A nanobody against D,D-heptose 1,7-bisphosphate phosphatase

The target, a D,D-heptose 1,7-bisphosphate phosphatase from Katanobacteria: MGKKKVLFLDRDGTLIREPENGVIDKLSDFRLLPDVIESLGKLKFAGYTFVIVSNQPGLGKGRINPEGFYEVHKEMLKLFAMDKIFFDEVLFCPHNEEENCECRKPKTGLLTEYLRNNDIDMERSFVIGDRHTDIELAKNLGVKSVRVSAENDSDAYFTSNSWKEIVRYILDYQF

The starting binder, a 112-residue nanobody: EVQLVESGGGLVQAGGSLRLSCVASGINIRRNIMAWYRQPPGNERDWVATIFRGHTSYADSVKGRFTVSRDNAKNTLYLQMNSLEPEDTATYYCWDYNNAIWGQGTLVTVSS

A model of the two together, with the target as the first chain:
Amino acid sequence: MGKKKVLFLDRDGTLIREPENGVIDKLSDFRLLPDVIESLGKLKFAGYTFVIVSNQPGLGKGRINPEGFYEVHKEMLKLFAMDKIFFDEVLFCPHNEEENCECRKPKTGLLTEYLRNNDIDMERSFVIGDRHTDIELAKNLGVKSVRVSAENDSDAYFTSNSWKEIVRYILDYQF
Amino acid sequence: EVQLVESGGGLVQAGGSLRLSCVASGINIRRNIMAWYRQPPGNERDWVATIFRGHTSYADSVKGRFTVSRDNAKNTLYLQMNSLEPEDTATYYCWDYNNAIWGQGTLVTVSS
Repeated sequence: MGKKKVLFLDRDGTLIREPENGVIDKLSDFRLLPDVIESLGKLKFAGYTFVIVSNQPGLGKGRINPEGFYEVHKEMLKLFAMDKIFFDEVLFCPHNEEENCECRKPKTGLLTEYLRNNDIDMERSFVIGDRHTDIELAKNLGVKSVRVSAENDSDAYFTSNSWKEIVRYILDYQF
Repeated sequence: EVQLVESGGGLVQAGGSLRLSCVASGINIRRNIMAWYRQPPGNERDWVATIFRGHTSYADSVKGRFTVSRDNAKNTLYLQMNSLEPEDTATYYCWDYNNAIWGQGTLVTVSS
């Protein structure tokens, strides 16, 4: 039986440029990272499924324009869809760390239902993110991690700020 | 058809209480990030409160006085407003972040 190979992806600093103010709610602030569409295209062809998992405390603090947030979200999904890249889920946690919720990364609560409803190949699945909390999320899920960074993270299985290098690493990890 | 419909607004004296309801139809709000906003006369909409999976956040101006909650069986979002002040006078709207939809609004007027 074929289990799903899943990439659990951060959004900010991983798929799109990191916002200076912690939120992106205007199209003028929205930019995809270099090579991300081509890279996810190759990973899709290799049989990977994608899930976005992102902490968005701006939603819970009222610092975000609600319509603008949705406009950016729609535009991002549209750009990926033009190259037939789709996400099984797009999951946001709106909570601050102080709220001690179960869904804010590195906790796994956003993914509880997805993991229950899908048979995941943990050995071939990854968390990819630009923060150490993404590495900890991977540990808590029992999957490997890729850190999107120019500086090595010894806790990550692979570190690179290049999506082309990340794709090569993931595709070569067949053993 | 997707709708959010607010109710429960009205005229109340300062120090009083009101409970607002936002009934959702055509969608299930259980897993959604839901929020209350308010628009004071002549002003822009201001954030009031957010709820997701039982965790809540509040604007400083309402913290301790307002409580957001959700009844999943009734597919309904609530805002309990206590110790109302004239500055709370506004049209109150519910918002579903996942579906990007506003309700029609319900007017709350707090008299001194």

The site spans helices, strands and loops. The binder's CDR3 and nearby framework cover the target helix bearing Pro66, Glu67 and Tyr70. CDR2 reaches the target loops around Leu59, His95 and Cys101 and the helical Leu110, while CDR1 meets the target's Phe92, Pro94 and Glu113. Both chains are numbered sequentially, without an antibody numbering scheme.

All structures and binding effects here are computed, and none is measured at the bench. Each design is built on the best one so far, the incumbent, and compared with it.

1. The first design changes the binder's asparagine 28 to aspartate in CDR1 and alanine 100 to glycine in CDR3. Asn28 has no lasting contact, while Ala100 rests on the target's Tyr70. Computed binding goes up, and this becomes the incumbent. Asp28 stays clear of the target and Gly100 only grazes Tyr70, but the binder's Trp95 and the backbone of its Asn99 now engage that tyrosine. The binder's Tyr97 also reaches the target's Phe69. Losing the methyl group may let CDR3 settle against the helix, although the two changes are not separated.

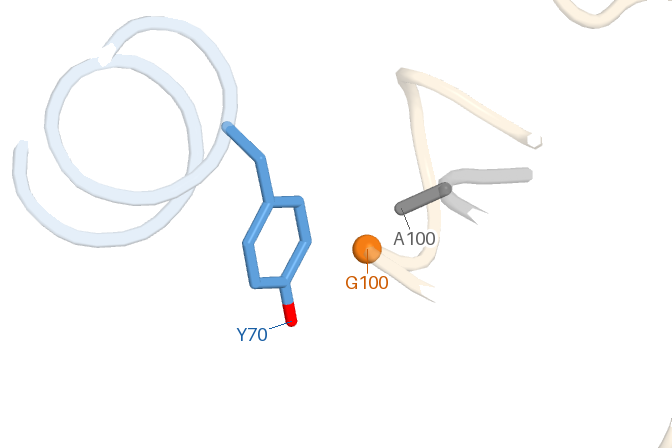
Alanine 100 to glycine beside the target's Tyr70, with the old side chain gray, the new one orange and target residues blue. The close-ups each come from a single predicted structure, whose polar contacts are dashed; a bond that most other predictions lack is treated as absent in the text.

2. In CDR3, tyrosine 97 goes to tryptophan. The tyrosine lies against the target's Leu59, Pro66 and Phe69. The design is superior by the score and takes over as incumbent. Trp97 keeps those partners and adds the target's Ile64, so the larger ring probably fills this hydrophobic patch more completely. The gain comes despite lost hydrogen bonds from the binder's Thr50 to the target's Leu59 backbone and from its Ser57 to the target's Glu99.

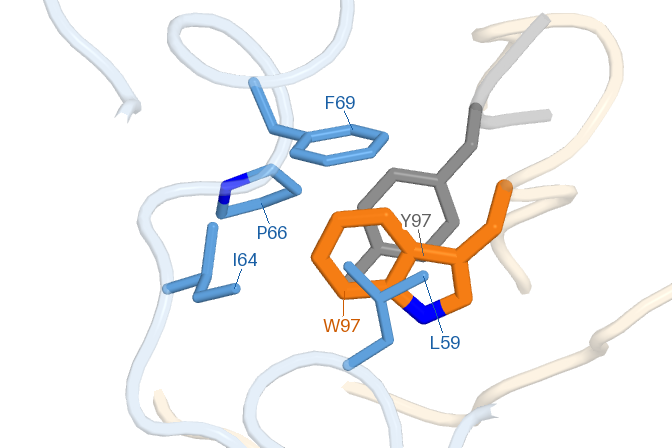
Tyrosine 97 to tryptophan, among the target's Leu59, Ile64, Pro66 and Phe69.

3. Glycine 100, which just brushes the target's Tyr70, becomes leucine. By the model, this design is less likely to bind, and the glycine stays. Leu100 contacts the target's Phe69, Tyr70 and His73, yet the binder's Trp95 and Asn99 both lose their hold on Tyr70. The side chain seems to buy its own contacts at the expense of a better arrangement of the loop.

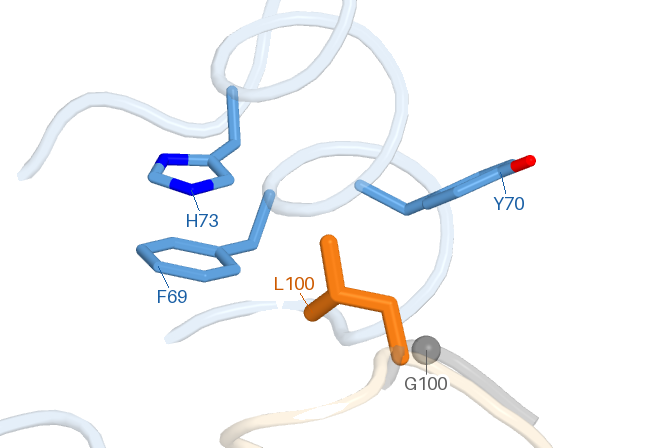
Glycine 100 to leucine, with the target's Phe69, Tyr70 and His73.

4. Arginine 31 goes to lysine in CDR1, and phenylalanine 52 to valine in CDR2. The arginine leans on the target's Glu113 and forms a salt bridge with it, and the phenylalanine sits among the target's Pro94, His95, Cys103 and Leu110. The result is a poorer predicted binder. Lys31 pairs with the target's Glu89 instead, and Val52 retains Pro94 and Leu110 but no longer reaches His95 or Cys103. An underfilled pocket is a plausible cause, though the lysine may share the blame.

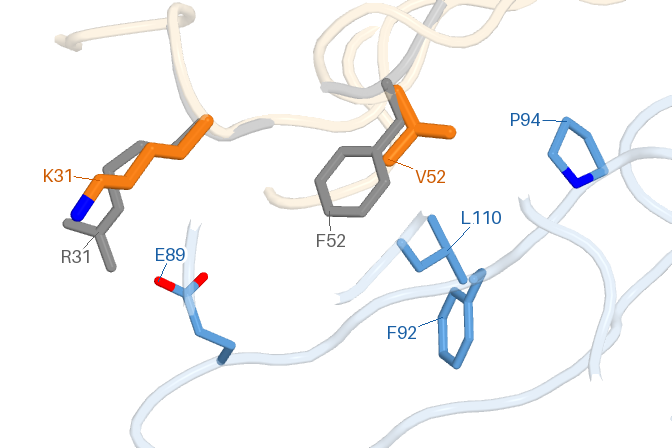
Phenylalanine 52 to valine and arginine 31 to lysine, with the old binder laid onto the new pose near the target's Glu89, Phe92, Pro94 and Leu110.

5. This design takes arginine 30 to serine and tryptophan 97 back to tyrosine. Arg30, in CDR1, has no regular partner, whereas Trp97 covers the target's Leu59, Ile64, Pro66 and Phe69. Computed binding goes down. Ser30 makes no consistent contact either, and Tyr97 gives up Ile64. The hydrogen bonds lost in design 2 return without making up the difference, which supports the value of the larger ring, although the serine is not tested alone.

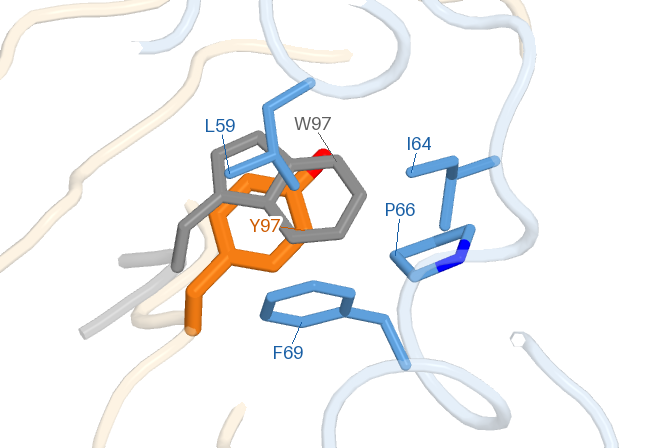
Tryptophan 97 to tyrosine, against the target's Leu59, Ile64, Pro66 and Phe69.

6. Histidine 55 in CDR2 is changed to lysine. The histidine lies on the target's His95 and Cys101 and hydrogen bonds to the backbone of its Glu99. The design is about level by the score, so the incumbent stands. Lys55 reproduces all of these contacts, suggesting that the position has no particular need for a ring.

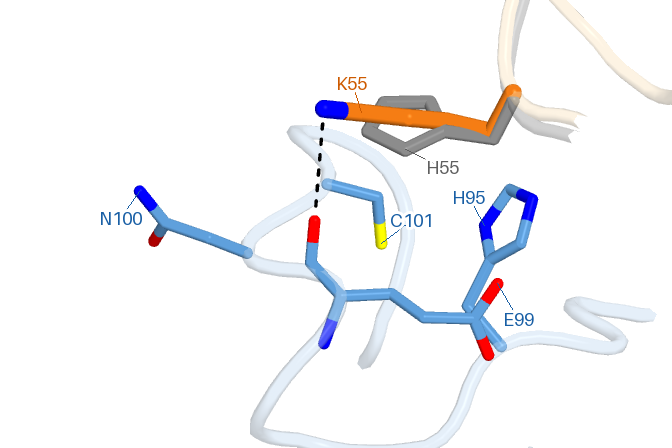
Histidine 55 to lysine, beside the target's His95, Glu99, Asn100 and Cys101.

7. Tryptophan 97 returns to tyrosine and glycine 100 to alanine, altering both the ring on the target's Leu59 patch and the residue skimming its Tyr70. This design is far less likely to bind, by the model. Tyr97 gains a hydrogen bond to the target's Gly60 backbone but loses Ile64 and Phe69. Ala100 rests on Tyr70, which the binder's Trp95 and Asn99 release. The drop exceeds that of design 5, hinting that the glycine matters in its own right.

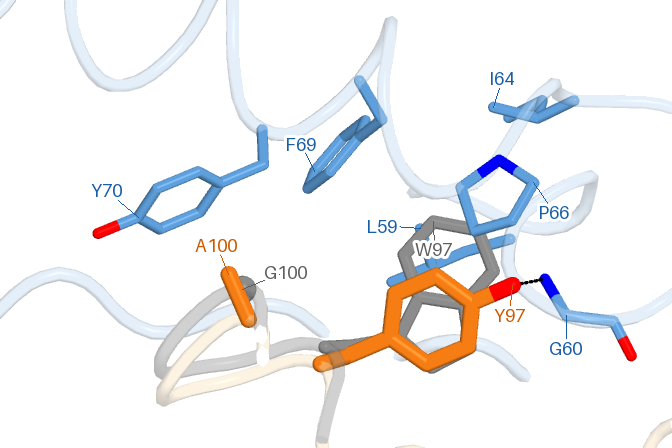
Tryptophan 97 to tyrosine and glycine 100 to alanine, with the target's Leu59, Gly60, Ile64, Pro66, Phe69 and Tyr70.

8. Asparagine 99 and glycine 100 in CDR3 both go to leucine. The Asn99 backbone hydrogen bonds to the target's Tyr70, which Gly100 scarcely meets. The design is inferior by the score. Leu99 finds no stable partner, and Leu100 again lies on the target's Phe69, Tyr70 and His73 while the binder's Trp95 leaves Tyr70. The pattern repeats design 3, so the leucine at 100 may be enough to explain it.

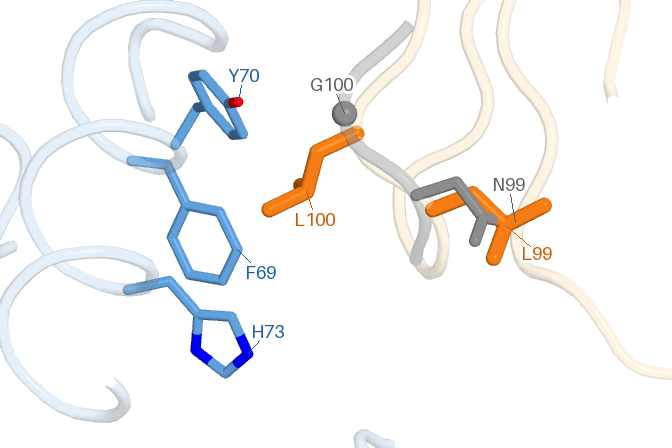
Asparagine 99 and glycine 100 to leucine, near the target's Phe69, Tyr70 and His73.

9. Next come phenylalanine 52 to isoleucine and glycine 100 to arginine. Phe52 occupies the target's pocket between Pro94, His95, Cys103 and Leu110, and Gly100 sits at the edge of its Tyr70. Computed binding falls steeply. The model cannot place this nanobody reliably, so there are no new contacts to interpret. Losing the flat ring and crowding CDR3 could each contribute.

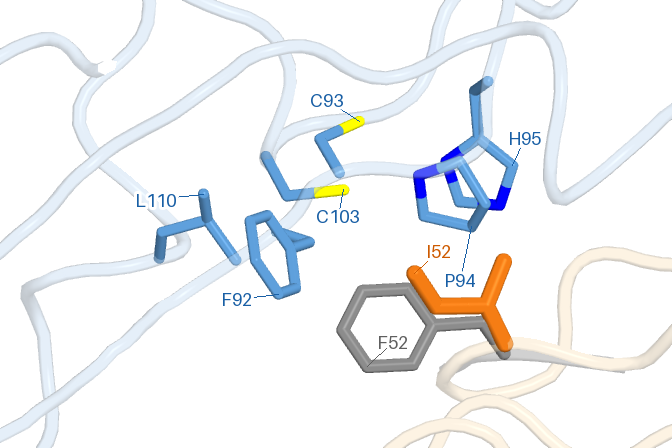
Phenylalanine 52 to isoleucine, with the variant laid onto the earlier design's pose by the target's Phe92, Cys93, Pro94, His95, Cys103 and Leu110.

10. Histidine 55 goes to lysine, together with threonine 56 to serine. His55 contacts the target's His95, Cys101 and Glu99 backbone, while Thr56 only glances off Glu99. Computed binding is essentially unchanged, and neither change is kept. Lys55 again stands in for the histidine, and Ser56 is as marginal as the threonine, whose methyl group appears to add little.

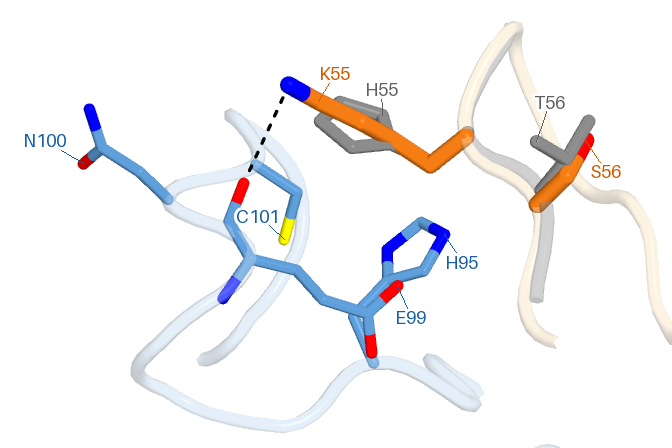
Histidine 55 to lysine and threonine 56 to serine, alongside the target's His95, Glu99, Asn100 and Cys101.

11. Also in CDR2, arginine 53 becomes serine and histidine 55 becomes leucine. Arg53 lies on the target's Leu110 and hydrogen bonds to its Gly109 backbone, and His55 holds the loop around the target's Glu99. The design is about as likely to bind, by the model, and the incumbent remains. Ser53 makes only faint contact with the target's His95 and Cys103, while Leu55 rests on His95, Glu99 and Cys101 without a hydrogen bond. The old polar contacts look dispensable, though new hydrogen bonds from the binder's Phe52 backbone to His95 and from its Trp97 to the target's Leu59 backbone may compensate.

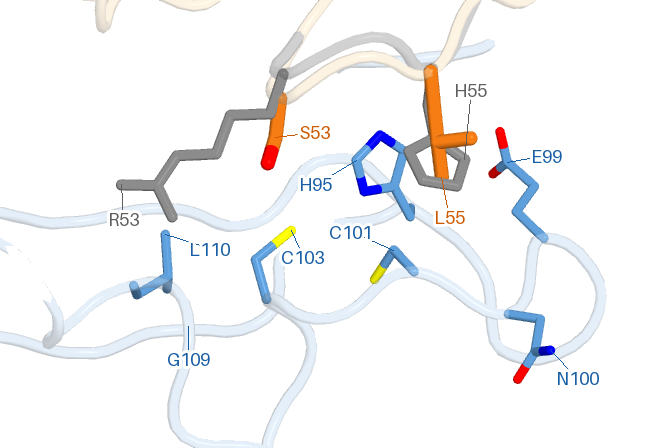
Arginine 53 to serine and histidine 55 to leucine, with the target's His95, Glu99, Asn100, Cys101, Cys103, Gly109 and Leu110.

12. Threonine 50 in CDR2 goes to glutamine, and histidine 55 to lysine. Thr50 rests on the target's Gly60, and His55 on its His95, Cys101 and Glu99 backbone. This is a better predicted binder, and both changes pass into the new incumbent. Gln50 hydrogen bonds to the target's Leu59 backbone, Lys55 preserves the histidine's contacts, and the binder's Arg53 picks up the target's Cys103. Since the lysine alone is neutral in design 6, the glutamine probably supplies the gain. Its longer side chain seems to recover the link that threonine lost when Trp97 arrived.

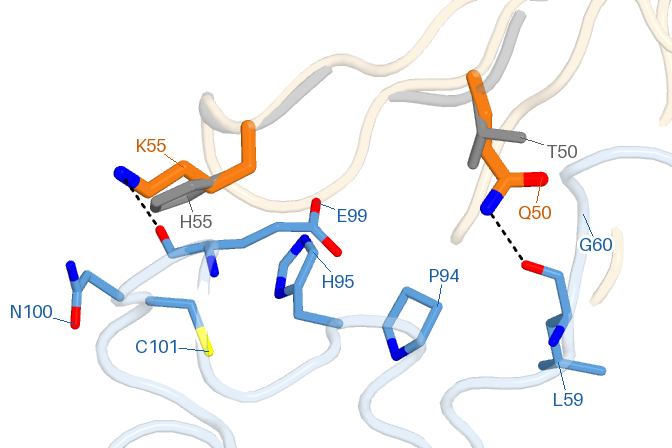
Threonine 50 to glutamine and histidine 55 to lysine, with the target's Leu59, Gly60, Pro94, His95, Glu99, Asn100 and Cys101.

13. Phenylalanine 52 goes to leucine and glycine 100 to threonine. As before, the ring sits between the target's Pro94, His95, Cys103 and Leu110, and the glycine grazes its Tyr70. The design is far inferior by the score. No dependable binding arrangement emerges, so contacts cannot explain the loss. As in design 9, an aliphatic residue at 52 comes with a side chain at 100, and their effects cannot be separated.

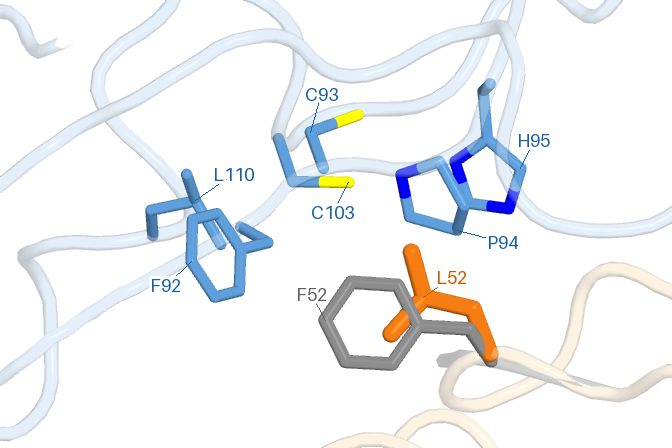
Phenylalanine 52 to leucine, with the variant laid onto the earlier design's pose by the target's Phe92, Cys93, Pro94, His95, Cys103 and Leu110.

14. Here phenylalanine 52 becomes tryptophan and lysine 55 becomes arginine. Both touch the target's His95, the phenylalanine from within its pocket and the lysine while also holding Cys101 and the Glu99 backbone. The outcome is a much poorer predicted binder. Arg55 keeps the lysine's contacts and adds a hydrogen bond to the target's Asn100 backbone, but Trp52 only skims the target's Phe92, His95, Cys103 and Leu110. Given the tolerance seen at 55, the likelier explanation is that the indole is too large to seat properly.

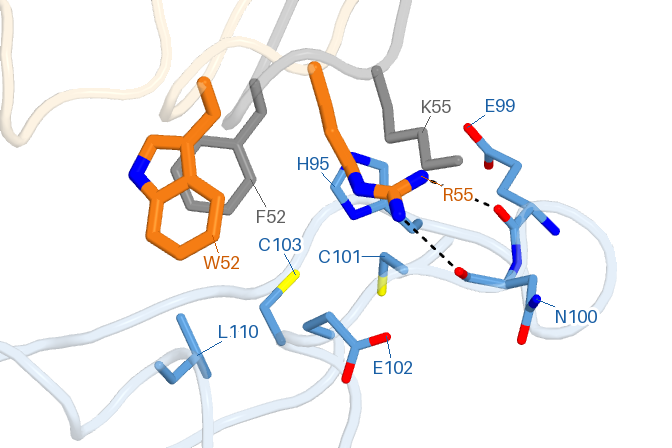
Phenylalanine 52 to tryptophan and lysine 55 to arginine, near the target's His95, Glu99, Asn100, Cys101, Glu102, Cys103 and Leu110.

15. Arginine 31 goes to tyrosine, and tryptophan 95 in CDR3 to threonine. In this incumbent Arg31 forms salt bridges with the target's Glu89 and Glu113, while Trp95 lies on its Pro66 and Tyr70. Computed binding goes down sharply. Tyr31 still touches Glu113 and hydrogen bonds to it but offers no charge, and Thr95 has no persistent contact. The binder's Gln50 also loses its bond to the target's Leu59. Both the missing salt bridges and the uncovered helix could be costly.

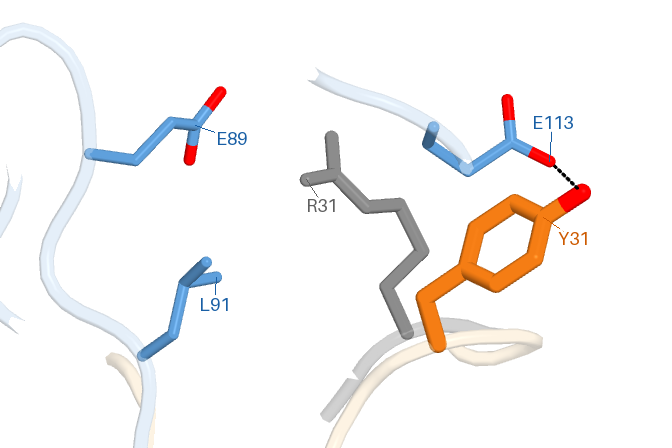
Arginine 31 to tyrosine, facing the target's Glu89, Leu91 and Glu113.

16. The changes are arginine 53 to proline and glycine 100 to alanine. Arg53 contacts the target's Cys103, Leu110 and Gly109 backbone, and Gly100 lightly meets its Tyr70. By the model, the design is much less likely to bind. Its placement is too uncertain to read contacts from. Because serine is tolerated at 53 in design 11, losing the arginine is probably not the whole story. Proline may distort the backbone next to the binder's Phe52, and alanine may again crowd CDR3.

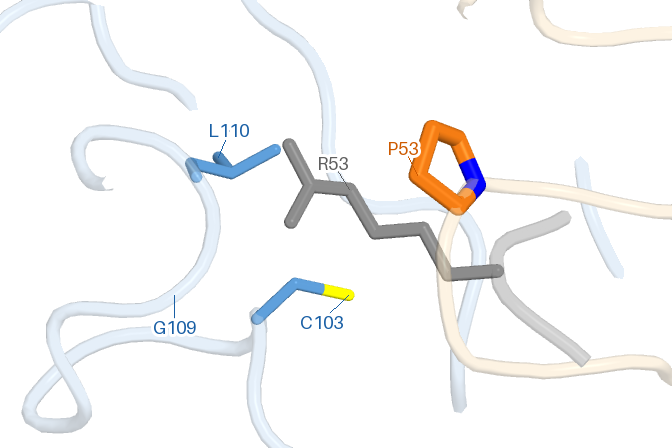
Arginine 53 to proline, by the target's Cys103, Gly109 and Leu110.

17. In CDR1, arginine 31 goes to lysine and isoleucine 33 to methionine. Arg31 bridges the target's Glu89 and Glu113, and Ile33 rests on its Phe92 and Pro94. The design is inferior by the score, and the incumbent holds. Met33 keeps the isoleucine's partners and adds the target's Leu59, while Lys31 pairs only with Glu113. Arginine's broad guanidinium group may be better at spanning both carboxylates, though the more flexible methionine could also carry a cost.

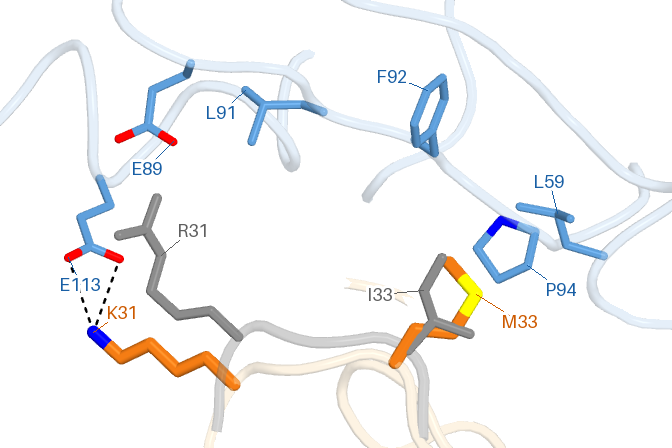
Arginine 31 to lysine and isoleucine 33 to methionine, with the target's Leu59, Glu89, Leu91, Phe92, Pro94 and Glu113.

The best overall is design 12, which carries Asp28, Gln50, Lys55, Trp97 and Gly100. It is a far better predicted binder than the start, and its interface is modelled with confidence.

Its sequence: EVQLVESGGGLVQAGGSLRLSCVASGIDIRRNIMAWYRQPPGNERDWVAQIFRGKTSYADSVKGRFTVSRDNAKNTLYLQMNSLEPEDTATYYCWDWNNGIWGQGTLVTVSS

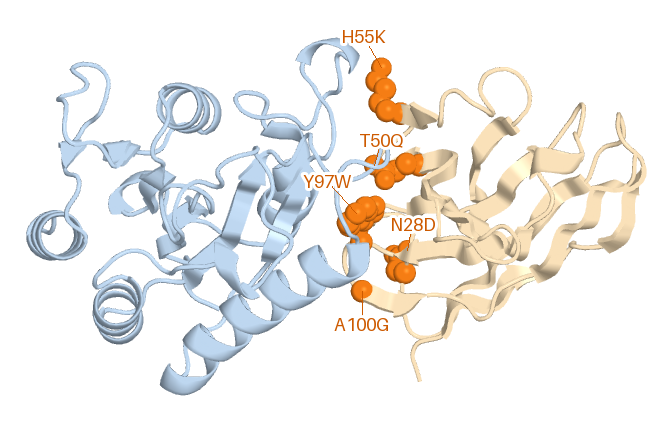
The whole final complex, with the target pale blue, the binder pale orange and side chains that differ from the start as orange spheres.

The predictions favor an aromatic face against the target's Pro66 helix. Tryptophan at binder position 97 covers the target's Leu59, Ile64, Pro66 and Phe69, supported along the helix by the binder's Tyr37, Trp95 and Trp102. Glycine is preferred at 100, apparently so that Trp95 and the Asn99 backbone can reach the target's Tyr70.

In CDR2 they favor phenylalanine at 52, for the target's pocket of Pro94, His95, Cys103 and Leu110, and glutamine at 50, for its Leu59 backbone. In CDR1 they favor keeping arginine at 31 between the target's Glu89 and Glu113, with isoleucine at 33 on its Phe92 and Pro94. Binder position 55 accepts histidine, lysine or leucine, and serine appears tolerable at 53 and 56.

The changes to avoid, by the model, are any of the side chains tried at 100, smaller rings at 97, and aliphatic or larger residues at 52. Proline at 53 and replacements for Arg31 or Trp95 also look unfavorable. Apart from leucine at 100 and tyrosine at 97, these warnings rest on paired changes and are correspondingly less certain.